The target is the core-binding (CB) domain-containing protein from Eubacteriales.

Target sequence: MIKSDDMTVNKLIEQYLDLKTNLAVSTKENYTHIYEKNIKDTKLGKSKVKDIKKMDIQAFYAYLFTKRNFCRGTIQLYQNILFPAFQMAVDNDIIRKNPCNGCMKEYTRGSMSSTKYPLWILGLKN

Starting nanobody, numbered sequentially along its chain: QVQLQESGGGLVQAGGSLRLSCAASGSIADFEWVGWYRQAPGKQREFVAISVSDDPSYAGSVKGRFTISRDNAKNTVYLQMNSLEPEDTAVYYCNVLLNLKEYWGQGTQVTVSA

Folding the sequences together gives this model.
Amino acid sequence: MIKSDDMTVNKLIEQYLDLKTNLAVSTKENYTHIYEKNIKDTKLGKSKVKDIKKMDIQAFYAYLFTKRNFCRGTIQLYQNILFPAFQMAVDNDIIRKNPCNGCMKEYTRGSMSSTKYPLWILGLKN
Amino acid sequence: QVQLQESGGGLVQAGGSLRLSCAASGSIADFEWVGWYRQAPGKQREFVAISVSDDPSYAGSVKGRFTISRDNAKNTVYLQMNSLEPEDTAVYYCNVLLNLKEYWGQGTQVTVSA
Repeated sequence: MIKSDDMTVNKLIEQYLDLKTNLAVSTKENYTHIYEKNIKDTKLGKSKVKDIKKMDIQAFYAYLFTKRNFCRGTIQLYQNILFPAFQMAVDNDIIRKNPCNGCMKEYTRGSMSSTKYPLWILGLKN
Repeated sequence: QVQLQESGGGLVQAGGSLRLSCAASGSIADFEWVGWYRQAPGKQREFVAISVSDDPSYAGSVKGRFTISRDNAKNTVYLQMNSLEPEDTAVYYCNVLLNLKEYWGQGTQVTVSA
């Protein structure tokens, strides 16, 4: 099921949610609604898992934060979906590193005194 | 460590409106989602609405009639229910997620008479 080099992030998330037996039915249903509304039709969702880098996850979170005005807790919710899905991809040798690792540094509670927007949101280059 | 208390249920005629409230013991700004489920007699509990940072999603059967909202200053989540139908009769439950743990209220009864 998870062996394809052509696996999309959408397919990975869907398989992760289908396989997760220790989530309550309501949790799976809520995650599915969140995924369908705000991940499935995005560039991130349609991309191949093997092509996703940390910067792609950071750009997605920056989009949610700056364009959708999602609060920190909401960004954490997307991390709670994406991190274990990508960890499953690591565990199945589809990718070597989880691209979600470290992506929440800009959104932790301990950084309330520092207001930052990721600089790469809009495709800006150095 | 999150306590949820629903209120606002009751008996209403078809076509009427009710607003349900869910008061939380913690800051609702920290909740990863807030939502509503319902359970009619003899049926499984079913999804009604969820809101993630004021970005709502609804069950198809209630879309256009129900509105989820929140007031962070009052730590309260709302469900505005308009154009109620007898099929909306159920116990309505508040549902939230905090730190990967779901919390549920005790439920409030909504009864819609023909």

Every structure and outcome here comes from computational prediction, and none has been confirmed by experiment.

## Variant 1

The binder's Val52, in CDR2, rests against target Ile34, Thr74 and Leu77. What does Val52→Ala do?

Prediction: The change is tolerated, with no real gain or loss, so the starting design remains the baseline. Alanine only grazes those residues, and binder Trp33 loses contact with target Thr27 and Tyr31. Valine's extra bulk seems dispensable.

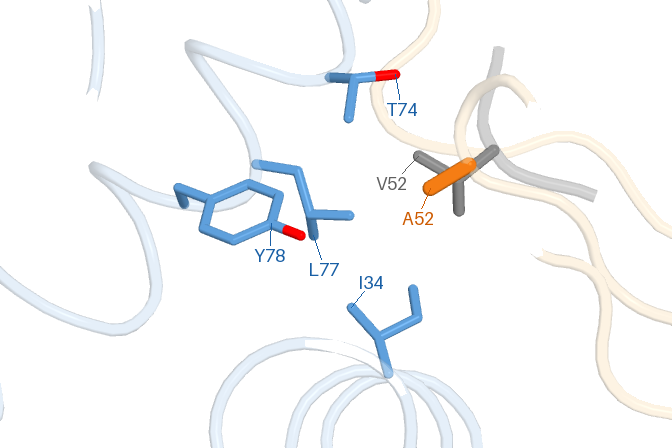
Val52→Ala beside target Ile34, Thr74 and Leu77, with the old side chain gray, the new one orange and target residues blue. The close-ups each come from a single predicted structure, whose polar contacts are dashed; the discussion ignores those that don't recur across predictions.

## Variant 2

In CDR3, Glu102 hydrogen-bonds to target Ser26 and Thr27. How does Glu102→Asn fare?

Prediction: It is severely damaging, leaving no reliable binding pose. The shorter, neutral asparagine probably cannot reproduce those bonds.

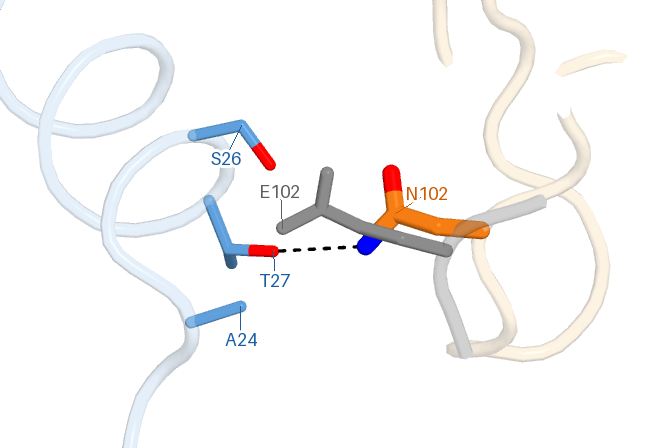
Glu102→Asn near target Ser26 and Thr27.

## Variant 3

Leu100, also in CDR3, touches target Asn80. What follows from Leu100→Phe?

Prediction: This is strongly advantageous and becomes the baseline. The binder shifts, setting Phe100 against target Gln76 and Leu77, while Glu102 loses its bond to the target's Thr27 backbone. A flat ring may cover this partly hydrophobic helix surface better.

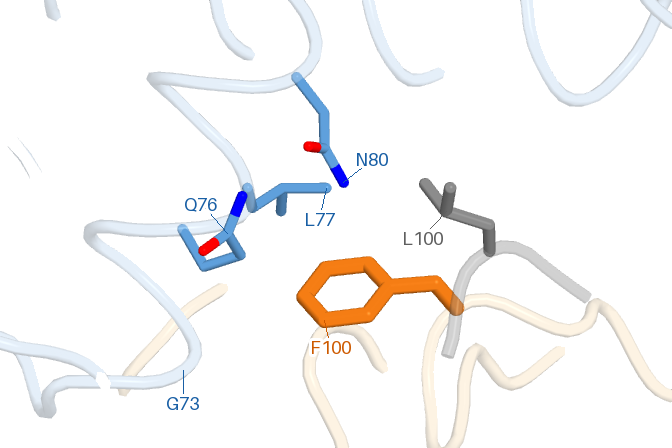
Leu100→Phe near target Gln76, Leu77 and Asn80, with the old binder laid onto the new pose.

## Variant 4

Trp33 in CDR1 contacts target Thr27, Asn30, Tyr31, Ile34 and Leu77, while Phe100 meets target Gln76 and Leu77. What if Trp33→Tyr and Phe100→Asp come together?

Prediction: The pair is highly damaging, and no dependable complex emerges. Both changes probably remove nonpolar packing, but this variant cannot separate their effects.

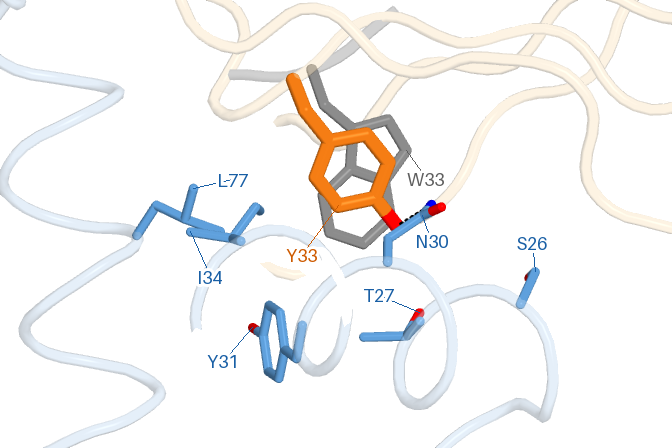
Trp33→Tyr among target Thr27, Asn30, Tyr31, Ile34 and Leu77.

## Variant 5

What about Phe100→Asp alone, replacing the ring that lies on target Gln76 and Leu77?

Prediction: This too is severely damaging, with the pose uncertain. A small, charged group likely suits Leu77 poorly. It could account for the previous result, so the effect of tyrosine at binder position 33 remains unknown.

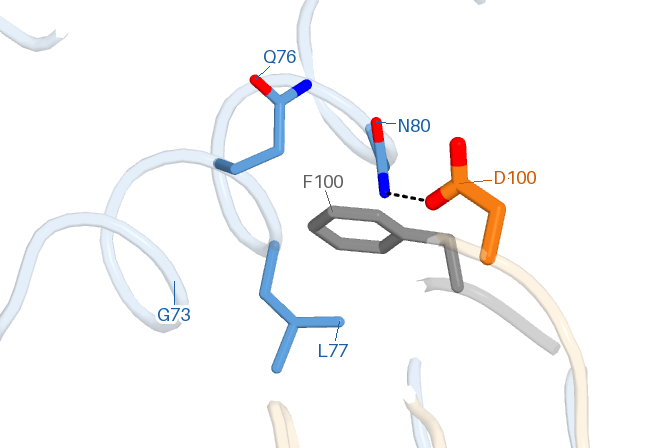
Phe100→Asp beside target Gln76 and Leu77.

## Variant 6

Asp55 in CDR2 starts out salt-bridged to target Lys37 and Arg68, hydrogen-bonded to Asn38 and touching Phe70. What does Asp55→Arg bring?

Prediction: The charge reversal is very damaging, and the binder has no clear placement. Lys37 and Arg68 probably repel the arginine.

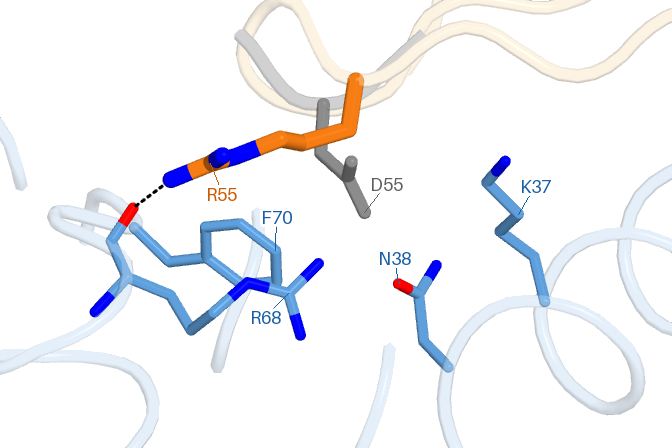
Asp55→Arg near target Lys37, Asn38, Arg68 and Phe70.

## Variant 7

Leu97 in CDR3 only brushes target Leu77. How does Leu97→Val turn out?

Prediction: It is severely damaging and yields no trustworthy pose. So light a contact does not explain this, though leucine may support the binder's own loop.

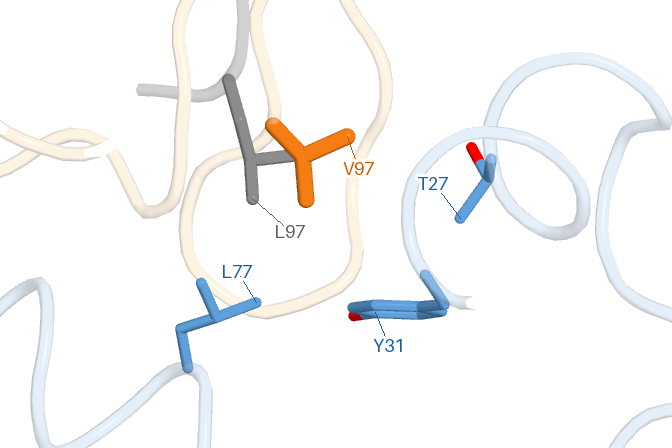
Leu97→Val near target Thr27, Tyr31 and Leu77.

## Variant 8

Pro56 in CDR2 hydrogen-bonds through its backbone to target Lys37. What happens with Pro56→Tyr?

Prediction: The change is advantageous and is carried forward. The backbone bond persists as the pose shifts. Binder Asp54 gains a salt bridge to target Arg68, and binder Ser57 meets target His33. Meanwhile binder Val52 and Ser53 lose target Thr74, and Asp55 loses its salt bridge to Lys37. Tyrosine adds no contact itself, so the benefit may come from repositioning the loop.

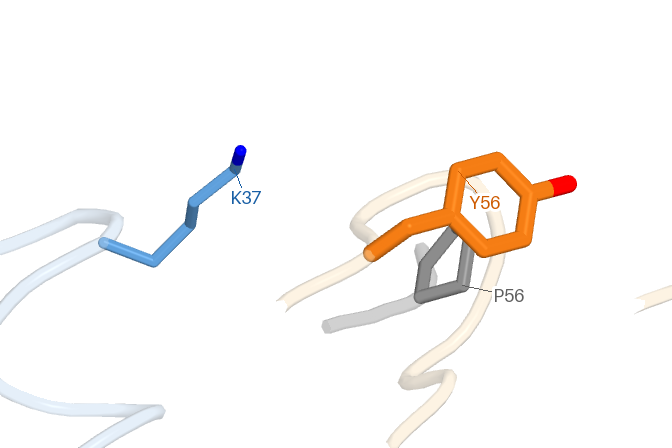
Pro56→Tyr beside target Lys37.

## Variant 9

Ser57 in CDR2 now lies against target His33. What is the effect of Ser57→Ala?

Prediction: It is damaging. Alanine still touches His33, so the contacts offer no explanation. Perhaps the hydroxyl helps shape the loop.

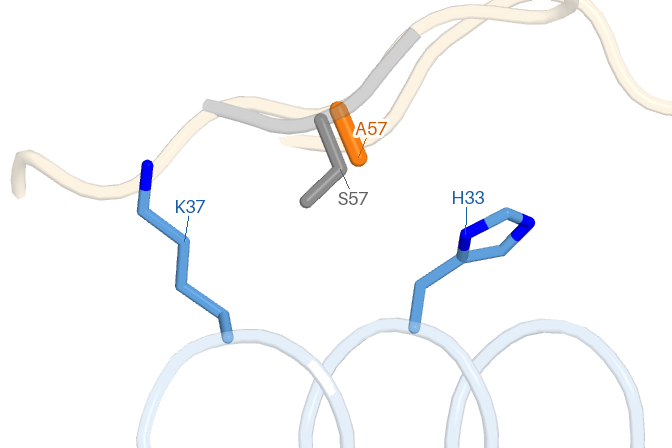
Ser57→Ala near target His33 and Lys37.

## Variant 10

Ile50 in CDR2 leans on target Asn30. Where does Ile50→Ser lead?

Prediction: The result is highly damaging, with no convincing pose. A small, polar serine probably leaves a gap against the target helix.

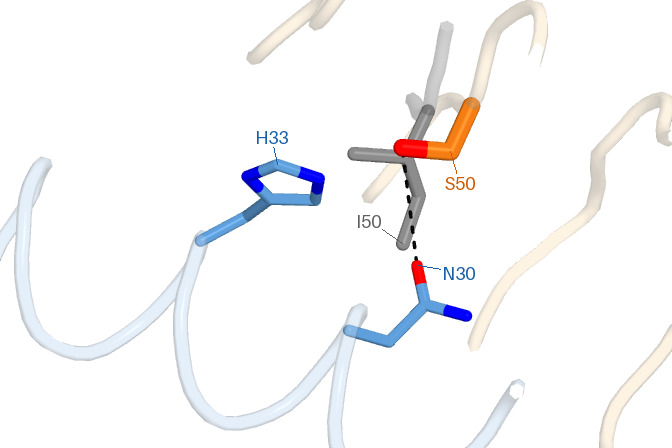
Ile50→Ser near target Asn30 and His33.

## Variant 11

In the baseline, binder Asp55 touches target Lys37, hydrogen-bonds to Asn38 and pairs with Arg68. How does Asp55→Ser compare?

Prediction: It is severely damaging. Serine keeps only the Asn38 bond, and new contacts from binder Ile50 to target Ile34 and binder Ser57 to target His33 do not compensate. Together with the arginine result, this suggests that negative charge matters here.

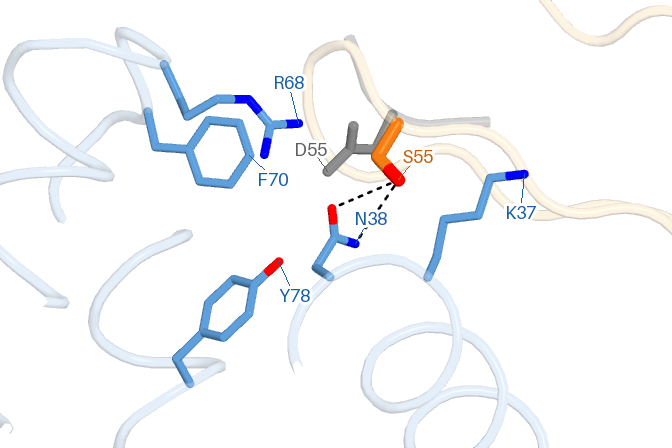
Asp55→Ser near target Lys37, Asn38 and Arg68.

## Variant 12

Binder Phe100 covers target Gln76 and Leu77. What does Phe100→Trp do?

Prediction: The larger ring is damaging. It keeps both contacts and adds target Asn80, so lost partners are not the explanation. Phenylalanine may simply match the surface more closely.

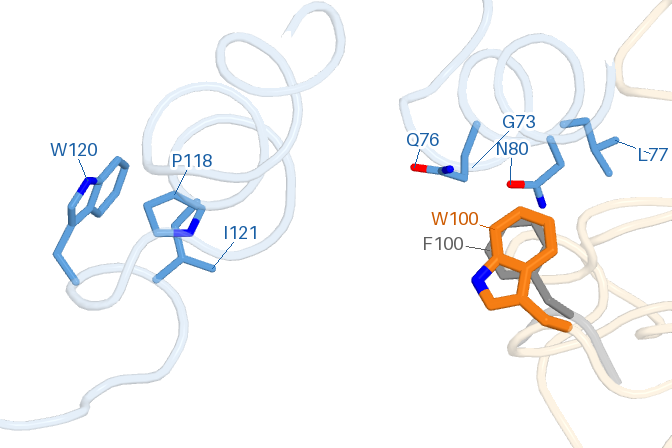
Phe100→Trp beside target Gln76, Leu77 and Asn80.

## Variant 13

Glu32 in CDR1 sits against target Gly73. What comes of Glu32→Ala?

Prediction: This is very damaging. Ala32 touches target Leu77 and binder Phe100 loses it, although Glu102 regains its bond to the target's Thr27 backbone. Glutamate may help keep the neighbouring packing in place.

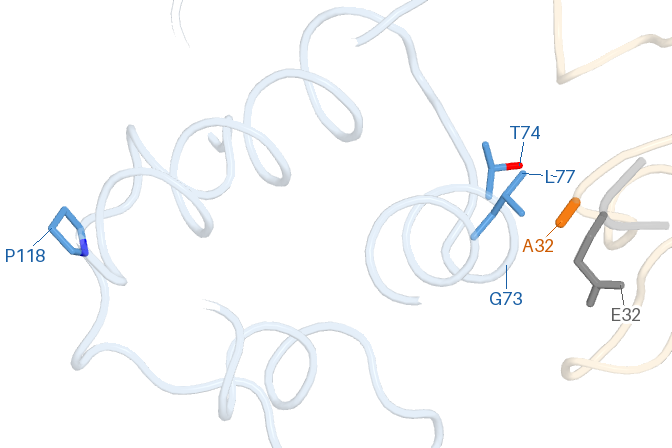
Glu32→Ala near target Gly73, Thr74 and Leu77.

## Variant 14

Binder Leu97 makes only glancing contact with target Leu77. What about Leu97→Ile, which preserves its size?

Prediction: The swap is severely damaging, leaving the pose unresolved. Isoleucine and valine both branch next to the backbone, which may disturb the shape of CDR3.

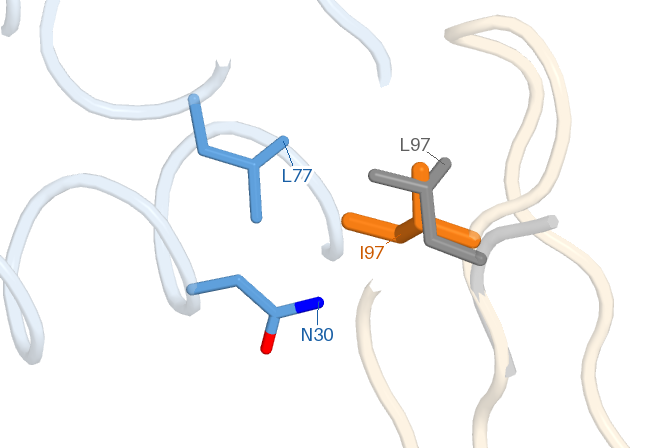
Leu97→Ile near target Asn30 and Leu77.

## Variant 15

Binder Ile50 meets target Asn30, and binder Phe100 meets target Gln76 and Leu77. How do Ile50→Pro and Phe100→Gln fare together?

Prediction: They are highly damaging, with no reliable complex. Proline could distort the backbone and glutamine could weaken nonpolar packing, but neither effect is isolated.

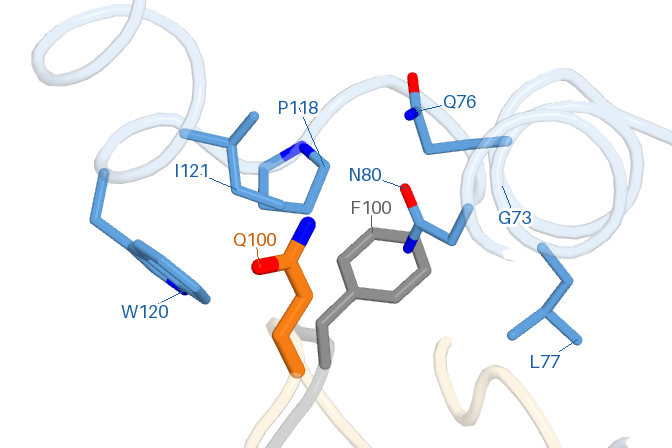
Phe100→Gln near target Gln76 and Leu77, with the variant laid onto the earlier design's pose.

## Variant 16

Asp54 in CDR2 forms a salt bridge with target Arg68. What follows from Asp54→Tyr?

Prediction: It is severely damaging. Tyrosine merely skims target Asn69, and the binder moves. Its Ala29 gains contacts with target Cys71 and Gly73, and its Glu32 trades Gly73 for a hydrogen bond to target Tyr31. Binder Trp33 loses target Leu77, and binder Tyr37 loses its bond to the target's Ser26 backbone. The salt bridge probably helps anchor the baseline pose.

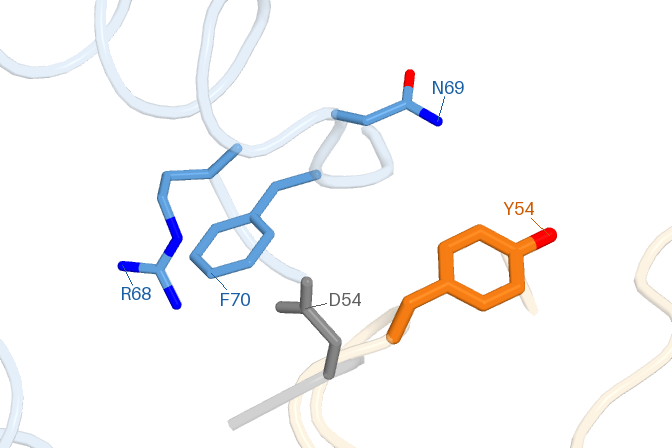
Asp54→Tyr near target Arg68, Asn69 and Phe70.

## Variant 17

The binder's Asp30, in CDR1, has no consistent target contact in the baseline, while its Ile50 touches target Asn30. What do Asp30→Asn and Ile50→Leu do together?

Prediction: The pair is advantageous, and both changes are kept. Binder Asn30 still lacks a steady partner, and Leu50 touches target Asn30 as isoleucine did. The contacts do not explain the gain, and neither change can be credited alone.

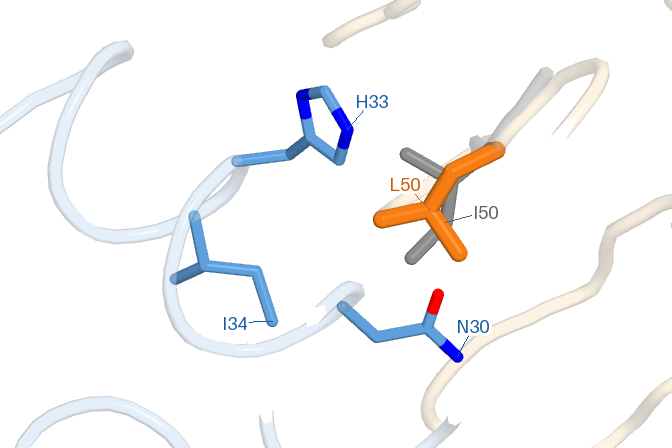
Ile50→Leu near target Asn30, His33 and Ile34.

## What the predictions favor

The best design overall carries Asp30→Asn, Ile50→Leu, Pro56→Tyr and Leu100→Phe. Its interface is confidently modelled and is predicted to be far better than the starting one.

Final sequence: QVQLQESGGGLVQAGGSLRLSCAASGSIANFEWVGWYRQAPGKQREFVALSVSDDYSYAGSVKGRFTISRDNAKNTVYLQMNSLEPEDTAVYYCNVLLNFKEYWGQGTQVTVSA

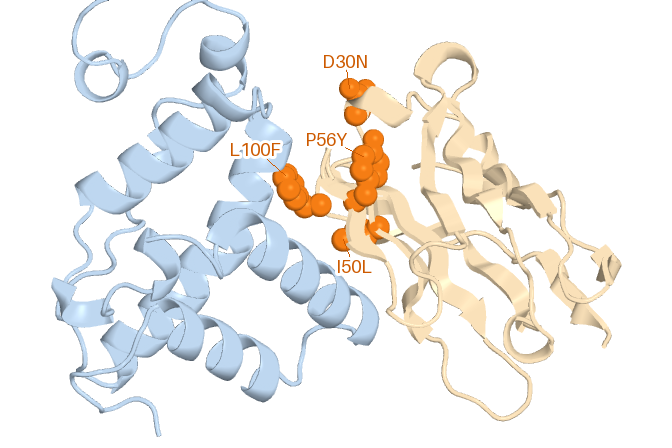
The final complex, with the target pale blue, the binder pale orange and side chains that differ from the start as orange spheres.

The predictions favor aromatic packing around target Leu77. Phenylalanine is the best residue tried at binder position 100, ahead of leucine, tryptophan and aspartate. Binder Trp33 spans the neighbouring helical surface, though it is never changed alone. Binder position 50 appears to need a bulky aliphatic side chain against target Asn30, whereas position 52 accepts alanine.

Acidic binder residues are favored around this core: Asp54 and Asp55 facing target Arg68, Glu102 reaching target Ser26 and Thr27, and Glu32 near target Gly73 and Leu77. The binder's Leu97, Tyr56 and Ser57 are also preferred, possibly for loop shape. Its Tyr37, Phe47, Ser53, Asn95 and Trp104 contact the target but remain untested.

The predictions argue against removing those acidic side chains, placing a positive charge at position 55, shrinking position 50 to serine, or putting valine or isoleucine at position 97.